On this target, the binder covers a patch where greasy side chains sit beside polar ones, spread over a few strands and the loops next to them. The target is the biotin carboxyl carrier protein of acetyl-CoA carboxylase, from the Terrabacteria group, and the sequence shown may be only one domain of it.

Target sequence: VCPPAASQEDAPTAPAAVSGTWVKAPLVGTYYAAPSPESEPFVTVGKRVKKGDVLMIIESMKLMNEVLCEQEGTVAEILVQNGDAVEFDQPILRIE

The loops of this patch supply the target's Pro26, Leu27, Val28, Met61, Lys62 and Phe88, and the strands supply Ser60, Leu63, Asn65, Glu66, Val67 and Leu68. Lys62 lies in the conserved Met-Lys-Met-like motif where proteins of this family carry biotin. A binder therefore meets oily surface, hydrogen-bonding groups and a positive charge close together.

The binder is a small helical protein of 83 residues.

Starting binder sequence: SLEARRERKKEEVEQNIAYNLKQGKVKNVKKILRFFKKVYPDDKEAFRKALEDIIEFLEREGLAEEYPEAVEAIREEIEELEQ

Folding the sequences together gives this model.
């Protein structure tokens, strides 16, 4: 027997834990998805990530600033493309 | 305008310093300051004022207390301007 109060028909998924977290740009700069233009991207939509994995690089002031994953999960969407300018606190990708 | 460009660049420098300090990369502060100096190629007074503004930013954010080395690096740049 499925009690109706335990499951919403729109969302039969897991209990009400946080369903996603936005990773936002920590500084103004240029977004890079990979460590070099010849390399595979750090992450793509659907990839599982763990705490400490590099998610992206934001280049600013001649410094390549690695942004690390703070919460494990699966990358649900990425809002920017390689070479895009980003602003402080701009949402870049979502982990669920 | 020139003043608007300098202000925007100063804000970028502030954000860069704060992020690198929180990552434990205090040495990068000097690299950031070297880049920032290029915004003021012949205006020593404006650069000194901008450096003082950055110190005030770090104090407001509580970073000056946590990372006094960053403030010292900025003050060294100001001292060098006097020579």
């Amino acid at each position: 027997v499925c009690p109706p109060a335990a499951s919403q028909e729109d969302a039969p998924t897991a209990p009400a834990a946080v369903s996603g977290t936005w990773v936002k740009a920590p500084l103004v700069g240029t977004y890079y998805a990979a460590p070099s233009p010849e390399s595979e991207p750090f992450v793509t939509v659907g990839k599982r990530v763990k705490k400490g994995d590099v998610l992206m690089i934001i280049e600013s002031m001649k410094l390549m600033n690695e942004v690390l994953c703070e919460q494990e999960g699966t990358v649900a969407e990425i809002l920017v493309q390689n070479g895009d300018a980003v602003e402080f606190d701009q949402p870049i990708l979502r982990i669920e | 305008s020139l003043e608007a460009r300098r202000e925007r660049k100063k804000e970028e420098v502030e954000q860069n310093i704060a992020y690198n300090l929180k990552q434990g990369k205090v040495k990068n502060v000097k690299k950031i300051l070297r880049f920032f100096k290029k915004v003021y190629p012949d205006d020593k007074e404006a650069f000194r004022k901008a450096l003082e503004d950055i110190i005030e930013f770090l104090e407001r954010e509580g970073l000056a207390e946590e990372y006094p080395e960053a403030v010292e690096a900025i003050r060294e740049e100001i001292e060098e301007l006097e020579q």

Nobody measured binding here: both the structures and the effects described are a prediction model's output. Each design below was compared with the current lead, the best design up to that point. The starting design was the first lead, and the model could not place it on the target with confidence.

## Design 1: glutamine 15 to tryptophan

Gln15 sat on the binder's first helix. Because the lead's placement was uncertain, no contact could be assigned to it. The mutation replaced a polar amide with a large, flat aromatic ring.

The binder was predicted to be about as tight as the current lead, which stayed in place. Trp15 had no reliably modelled contacts either, so the structure could not say why the extra bulk and greasiness made so little difference.

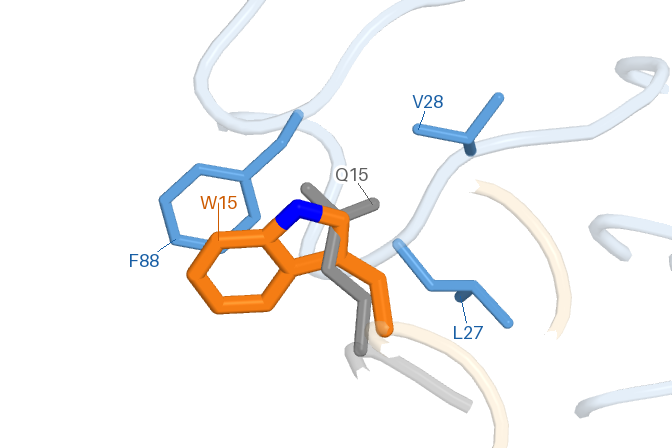
Glutamine 15 to tryptophan, with the old side chain in gray, the new one in orange and the target's Leu27, Val28 and Phe88 in blue. The close-ups each come from a single predicted structure, whose polar contacts are dashed; some don't hold up in repeat predictions, and the text doesn't count them.

## Design 2: asparagine 28 to glutamate

Asn28 belonged to the binder's second helix, and its contacts were just as unclear. The mutation exchanged a neutral, polar side chain for a slightly longer, negatively charged one.

In this variant, the predicted interaction with the target was weakened, and the lead was kept. Glu28 gained no trustworthy contact. The new negative charge may have been unwelcome, but without a dependable pose that remains a guess.

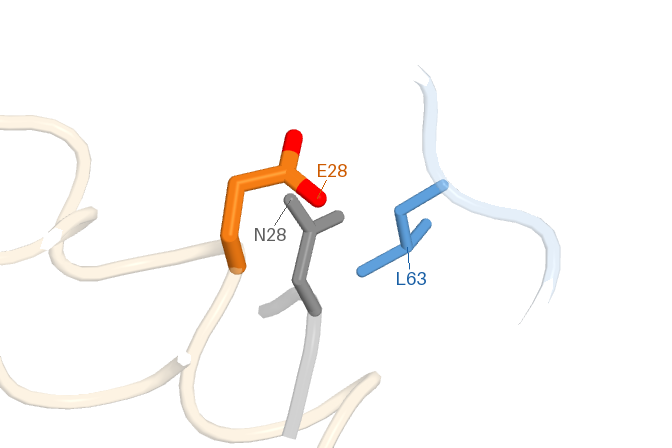
Asparagine 28 to glutamate, shown with the target's Leu63.

## Design 3: glutamine 15 to leucine

This design returned to position 15 on the first helix, where the lead still had glutamine with no assignable contact. Leucine is about as long as glutamine but purely hydrophobic, and far smaller than tryptophan.

It was the leucine 15 variant whose binding was assessed here, and that binding was predicted to be much stronger than the lead's. It became the current lead. Leu15 now nestled against the target's Leu27 and Phe88. A plausible reason is that a mid-sized greasy side chain suits these hydrophobic neighbors better than a polar amide does.

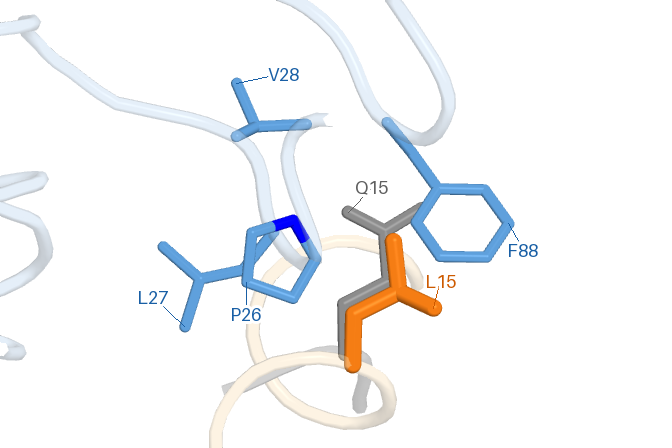
Glutamine 15 to leucine, beside the target's Pro26, Leu27, Val28 and Phe88.

## Design 4: lysine 9 to alanine

Lys9, near the start of the first helix, made only light contact with the target's Met61. The mutation cut its long, positively charged side chain back to a single methyl group.

The variant's engagement with the target was predicted to fade sharply, so the lead did not change. The model also lost its confident placement, leaving no contacts to read for Ala9. Perhaps the lysine's length or charge mattered more than its slight contact suggested.

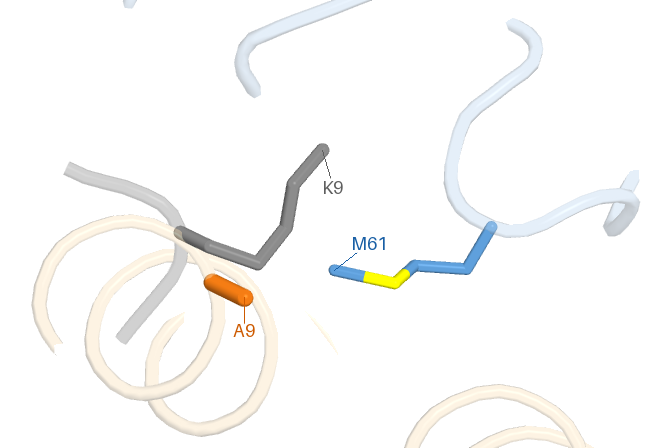
Lysine 9 to alanine, near the target's Met61.

## Design 5: glutamate 3 to alanine, phenylalanine 35 to tyrosine, glutamate 56 to arginine

Three mutations came together, one on each of three helices. Glu3 and Glu56 had no steady contact with the target, while Phe35, on the second helix, rested against the target's Met61. Tyrosine keeps phenylalanine's ring and adds a hydroxyl group.

With all three mutations, the binder's affinity for the target was predicted to rise, and this design became the current lead. Tyr35 still lay against Met61, and positions 3 and 56 still had no steady contact. An aromatic ring clearly remained acceptable at 35, but the gain cannot be assigned to any one of the three.

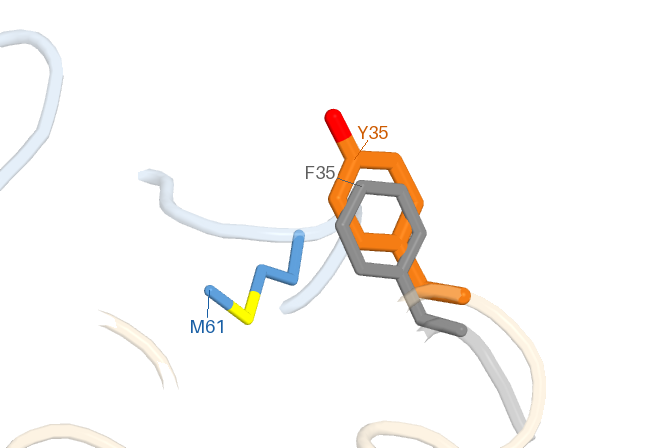
Phenylalanine 35 to tyrosine, with the target's Met61.

## Design 6: glutamate 12 to aspartate, valine 13 to isoleucine, asparagine 28 to glutamine

In the lead, Glu12 lay against the target's Val28, Val13 against Met61, and Asn28 against Leu63. The mutations shortened the acid at 12, enlarged the hydrophobic side chain at 13 and lengthened the amide at 28.

The binder was predicted to be far looser than the current lead, which was retained. The confident pose disappeared, and all three contacts could no longer be assigned. These were modest changes in size at three contacting positions, and nothing here shows which did the harm.

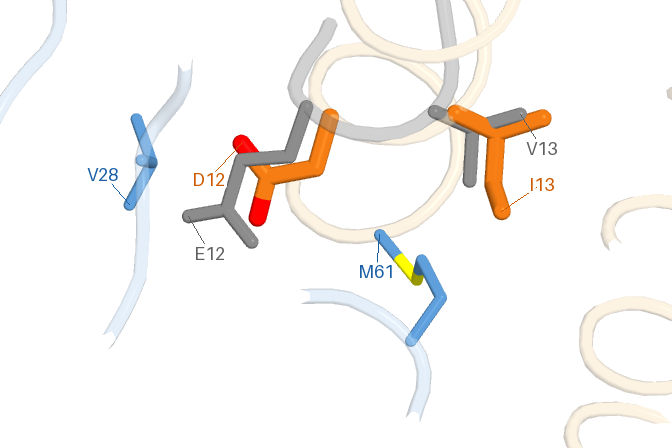
Glutamate 12 to aspartate and valine 13 to isoleucine, around the target's Val28 and Met61.

## Design 7: lysine 9 to alanine

The earlier alanine mutation was now placed on the newer lead, which carried Ala3, Tyr35 and Arg56. Lys9 again only grazed the target's Met61.

In this variant, the predicted interaction with the target was greatly weakened, and the lead stood. Once more no reliable pose remained. The same loss in two backgrounds makes it likelier that the lysine side chain itself was useful, though its light contact does not fully explain the size of the effect.

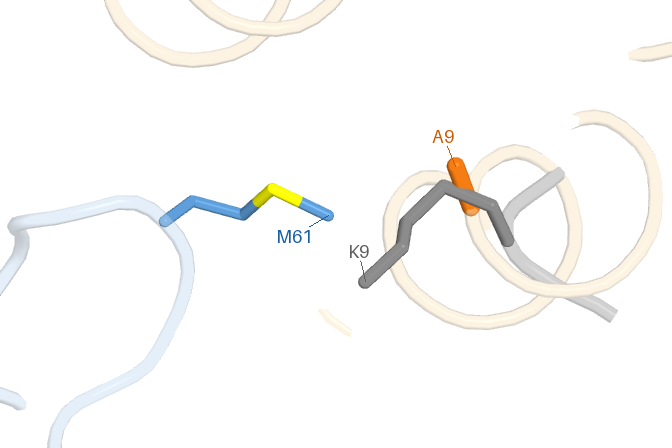
Lysine 9 to alanine in the newer background, with the target's Met61.

## Design 8: valine 13 to phenylalanine

Val13, on the first helix, touched the target's Met61. The mutation put a much larger aromatic ring in its place.

It was the phenylalanine 13 variant whose binding was assessed, and the model expected it to be much weaker than the lead's. The lead was unchanged. Phe13 still reached Met61, and the binder's Tyr35 gained a contact with the target's Lys62, so no contact was visibly lost. The likeliest explanation is crowding, with the ring too bulky for the space.

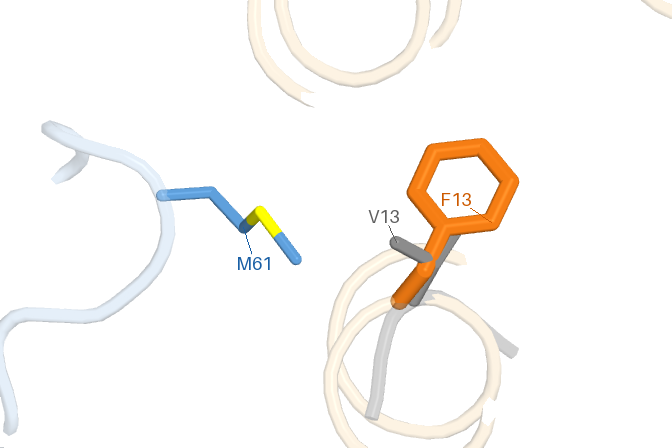
Valine 13 to phenylalanine, against the target's Met61.

## Design 9: lysine 9 to glutamine, glutamate 12 to lysine, asparagine 28 to arginine

Lys9 lightly touched the target's Met61, Glu12 lay along Val28, and Asn28 met Leu63. Together the mutations removed a positive charge at 9, reversed the charge at 12 and added a positive charge at 28.

The variant's engagement with the target was predicted to fade, and the lead was kept. Gln9 and Lys12 held their predecessors' contacts, and Arg28 formed a hydrogen bond with the target's Asn65 in place of the contact with Leu63. The binder's Asn16 lost its contact with Met61. The new hydrogen bond evidently did not make up for the rest, but the separate effects cannot be untangled.

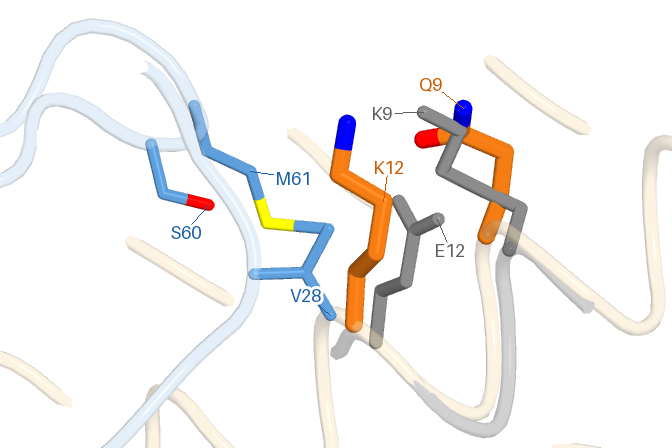
Lysine 9 to glutamine and glutamate 12 to lysine, near the target's Val28, Ser60 and Met61.

## Design 10: asparagine 20 to histidine

Asn20, toward the end of the first helix, formed a hydrogen bond with the target's Asn65. Histidine can also form hydrogen bonds, but it carries a bulkier ring.

With this mutation, the binder's affinity for the target was predicted to fall steeply, and the lead remained. His20 kept a hydrogen bond to Asn65, so the listed contacts do not explain the loss. The larger ring may have fitted poorly.

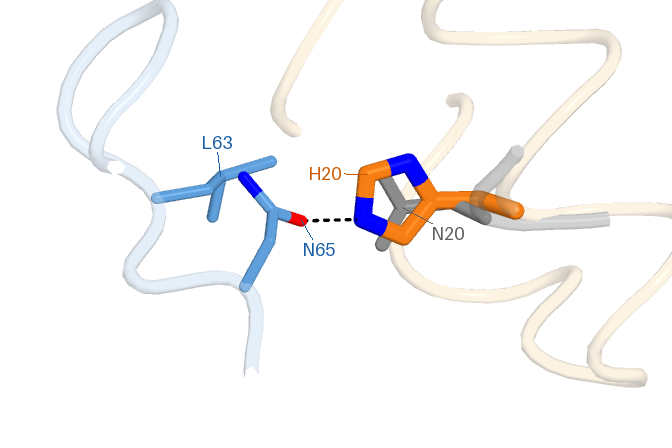
Asparagine 20 to histidine, with the target's Leu63 and Asn65.

## Design 11: glutamate 12 to aspartate

This design tested the shorter acid at position 12 by itself. Glu12 lay against the target's Val28, and aspartate keeps the negative charge on a side chain one carbon shorter.

The binder was predicted to be much looser than the current lead, which held its place. Asp12 still touched Val28, and the binder's Tyr35 gained a contact with Lys62. As the charge was unchanged, the lost length is the natural suspect, although the contacts do not show how it mattered.

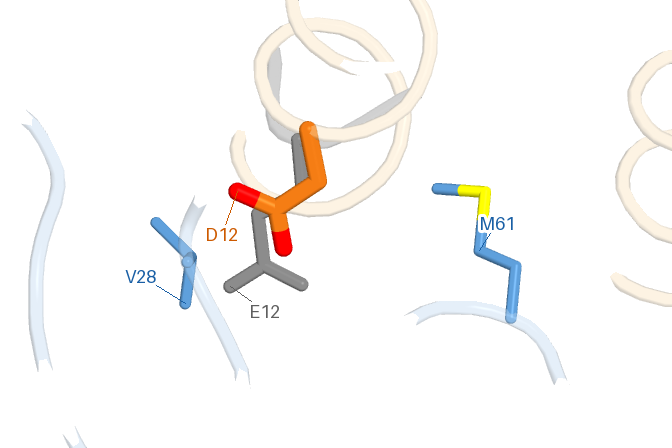
Glutamate 12 to aspartate, beside the target's Val28 and Met61.

## Design 12: leucine 15 to methionine

Leu15 packed against the target's Phe88 in the lead. Methionine is also hydrophobic, but its side chain is longer and more flexible.

In this variant, the predicted interaction with the target was weakened, so leucine stayed in the lead. Met15 still packed against Phe88. Greasiness alone was apparently not enough, and the different shape may have fitted less well.

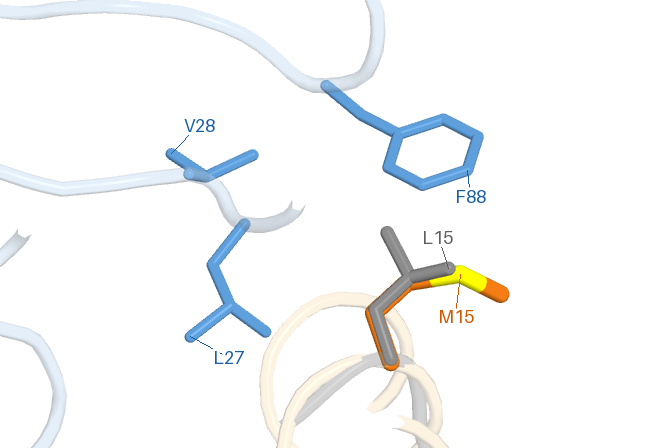
Leucine 15 to methionine, with the target's Leu27, Val28 and Phe88.

## Design 13: glutamate 12 to lysine

Here the charge reversal at position 12 was tried alone. Glu12 rested on the target's Val28, and lysine offered a long side chain with the opposite charge.

It was the lysine 12 variant whose binding was assessed here, and that binding was predicted to be much weaker than the lead's. The lead carried on. Lys12 kept the contact with Val28, and the binder's Tyr35 gained one with Lys62, while Asn16 lost its contact with Met61. Since a long side chain was still present, losing the negative charge is a reasonable explanation.

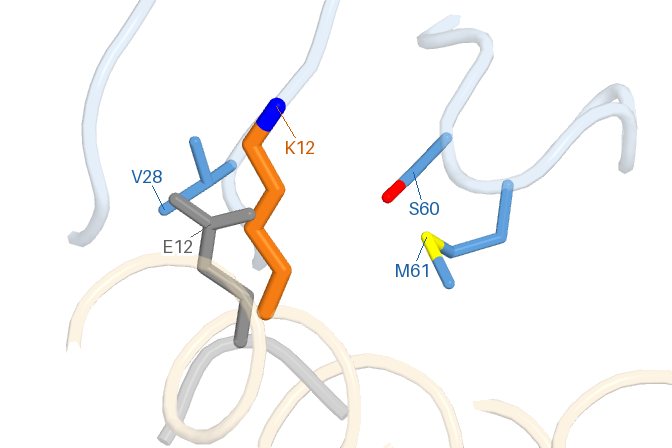
Glutamate 12 to lysine, near the target's Val28, Ser60 and Met61.

## Design 14: leucine 15 to serine, isoleucine 32 to proline, tyrosine 35 to glutamate

Leu15 packed against the target's Phe88, Ile32 against Leu63, and Tyr35 against Met61. The mutations put a small polar side chain at 15, a proline within the second helix at 32 and an acid at 35.

The variant's engagement with the target was predicted to fade severely, and the lead was not replaced. Ser15 touched Leu27 and Val28, and its side chain hydrogen-bonded to the backbone of Val28. Pro32 met Met61 and Leu63, and Glu35 met Met61 and Lys62. Elsewhere, the binder's Arg8 formed a salt bridge with the target's Glu87, its Glu11 came near that same like-charged residue, and the backbone of its Glu12 hydrogen-bonded to Ser60. Asn16 lost Met61, and Asn28 lost Leu63. Proline commonly disrupts helices, which may have contributed, but the three mutations were never separated.

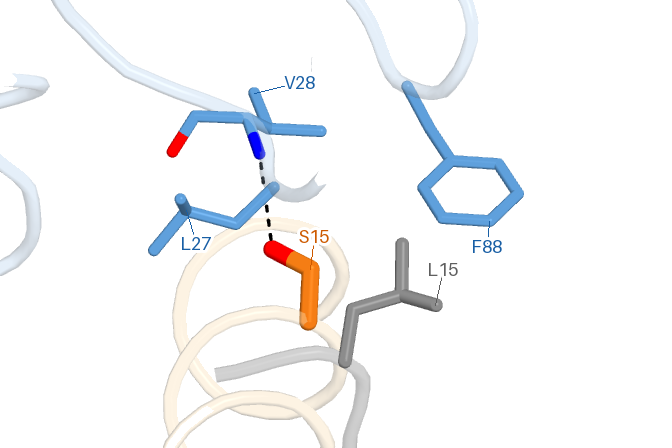
Leucine 15 to serine, around the target's Leu27, Val28 and Phe88.

## Design 15: leucine 15 to isoleucine

Leu15, again packed on the target's Phe88, was exchanged for a residue of the same size and greasiness that branches closer to the backbone.

With isoleucine 15, the binder's affinity for the target was predicted to fall, and the lead kept its leucine. Ile15 touched both Leu27 and Phe88, so the contacts gave no reason for the drop. The difference in shape is the simplest candidate.

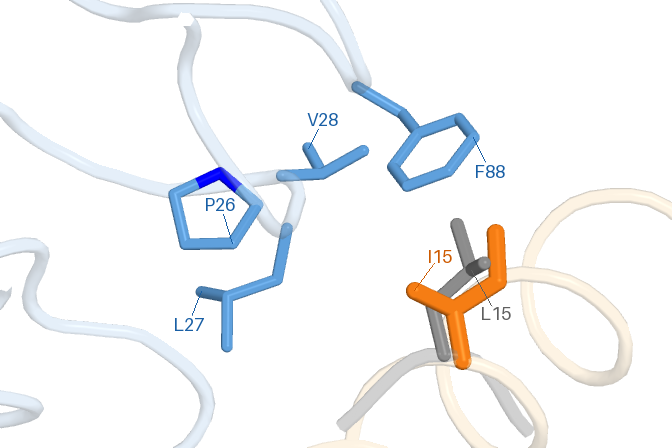
Leucine 15 to isoleucine, with the target's Pro26, Leu27, Val28 and Phe88.

## Design 16: valine 13 to alanine

Val13 touched the target's Met61. This mutation trimmed the side chain to a methyl group, the opposite direction from phenylalanine.

The binder was predicted to be tighter than the current lead, and it took over that role. Ala13 still met Met61. Nearby, the binder's Glu12 gained a hydrogen bond to Ser60 and a contact with Met61, and Leu15 gained one with Leu27, while Asn16 lost its contact with Met61. A smaller side chain may have left more room for its neighbors to settle.

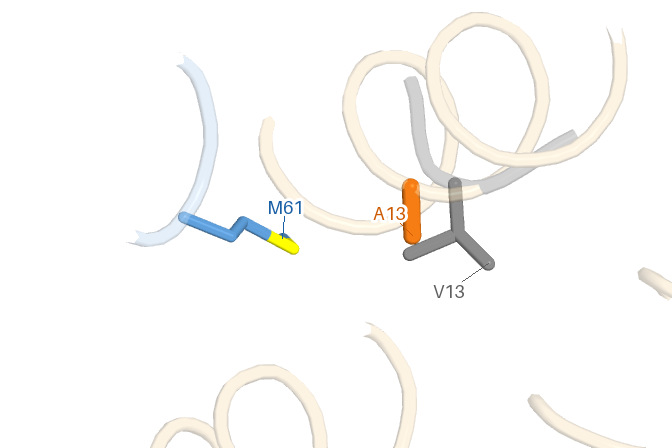
Valine 13 to alanine, with the target's Met61.

## Design 17: valine 39 to glutamate

Val39, toward the end of the second helix, had no steady contact with the target. The mutation replaced a hydrophobic side chain with a negatively charged one.

In this variant, the predicted interaction with the target was strengthened, and the design became the lead. Glu39 had no steady target contact either, so any benefit was presumably indirect, and the contacts do not reveal its source.

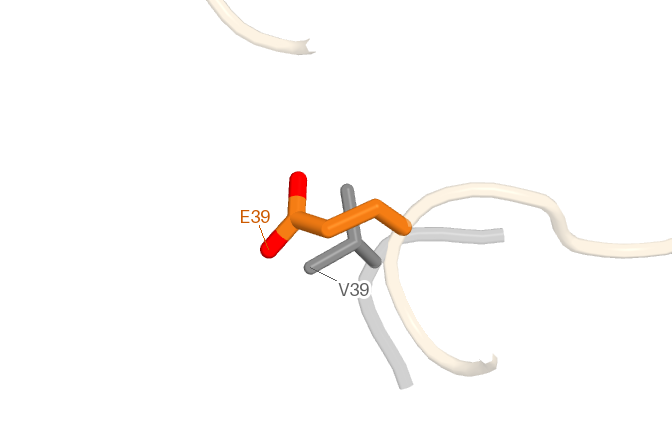
Valine 39 to glutamate, at a position with no target residue close enough to draw.

## The final design

The last lead was the best design overall, predicted to bind far better than the starting one. It combined alanine 3, alanine 13, leucine 15, tyrosine 35, glutamate 39 and arginine 56, and its modelled interface was confident.

Final binder sequence: SLAARRERKKEEAELNIAYNLKQGKVKNVKKILRYFKKEYPDDKEAFRKALEDIIRFLEREGLAEEYPEAVEAIREEIEELEQ

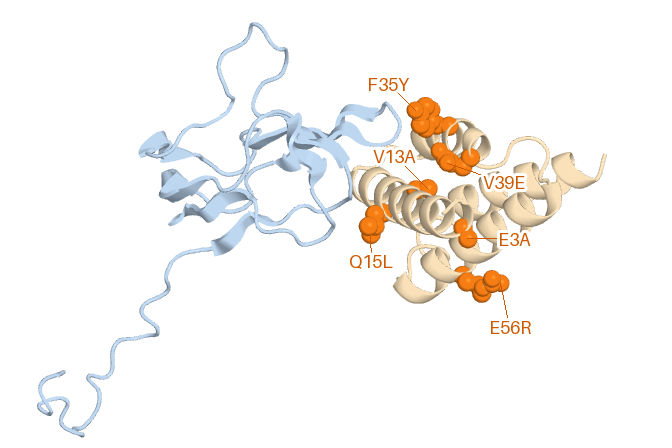
The whole final complex, with the target in pale blue, the binder in pale orange and the side chains that differ from the start as orange spheres.

## What this target wants from a binder

The predictions favor a first helix that mixes one well-shaped greasy contact with precise polar ones. Position 15 wants leucine, which packed on the target's Leu27 and Phe88 in the final model. Methionine and isoleucine were predicted to be weaker, and tryptophan did no better than the original glutamine. Position 13, against Met61, wants a small side chain: alanine beat valine, and phenylalanine fared badly.

Position 12 wants glutamate, with both its length and its negative charge, since aspartate and lysine each did much worse alone. In the final model it reached Val28, Met61 and Ser60. Lysine is best kept at position 9, where alanine failed twice, and asparagine at position 20, where histidine did poorly despite keeping its hydrogen bond.

Other first-helix contacts were never tested by mutation. Asn16 hydrogen-bonded to Ser60 and Asn65, while Tyr19 packed on Pro26, Leu27 and Asn65 and hydrogen-bonded to the backbone of Glu66. Keeping both is the cautious choice.

The second helix contributed Asn28 and Ile32 against Leu63, and Tyr35 and Phe36 against Met61, with Tyr35 also touching Lys62. Glutamate at 28 looked unfavorable, though it was tried before the pose was reliable, and the other changes at 28 came only in groups that did worse. An aromatic residue suits position 35, but whether tyrosine truly beats phenylalanine is unresolved. Proline at 32 and glutamate at 35 appeared only in a poor combination, so caution about them is sensible rather than proven.

Above all, the predictions advise against extra bulk at 13, a changed acid at 12 and a shortened side chain at 9. They also show that keeping a contact does not guarantee keeping the predicted affinity, and that a position away from the interface, such as 39, can still matter.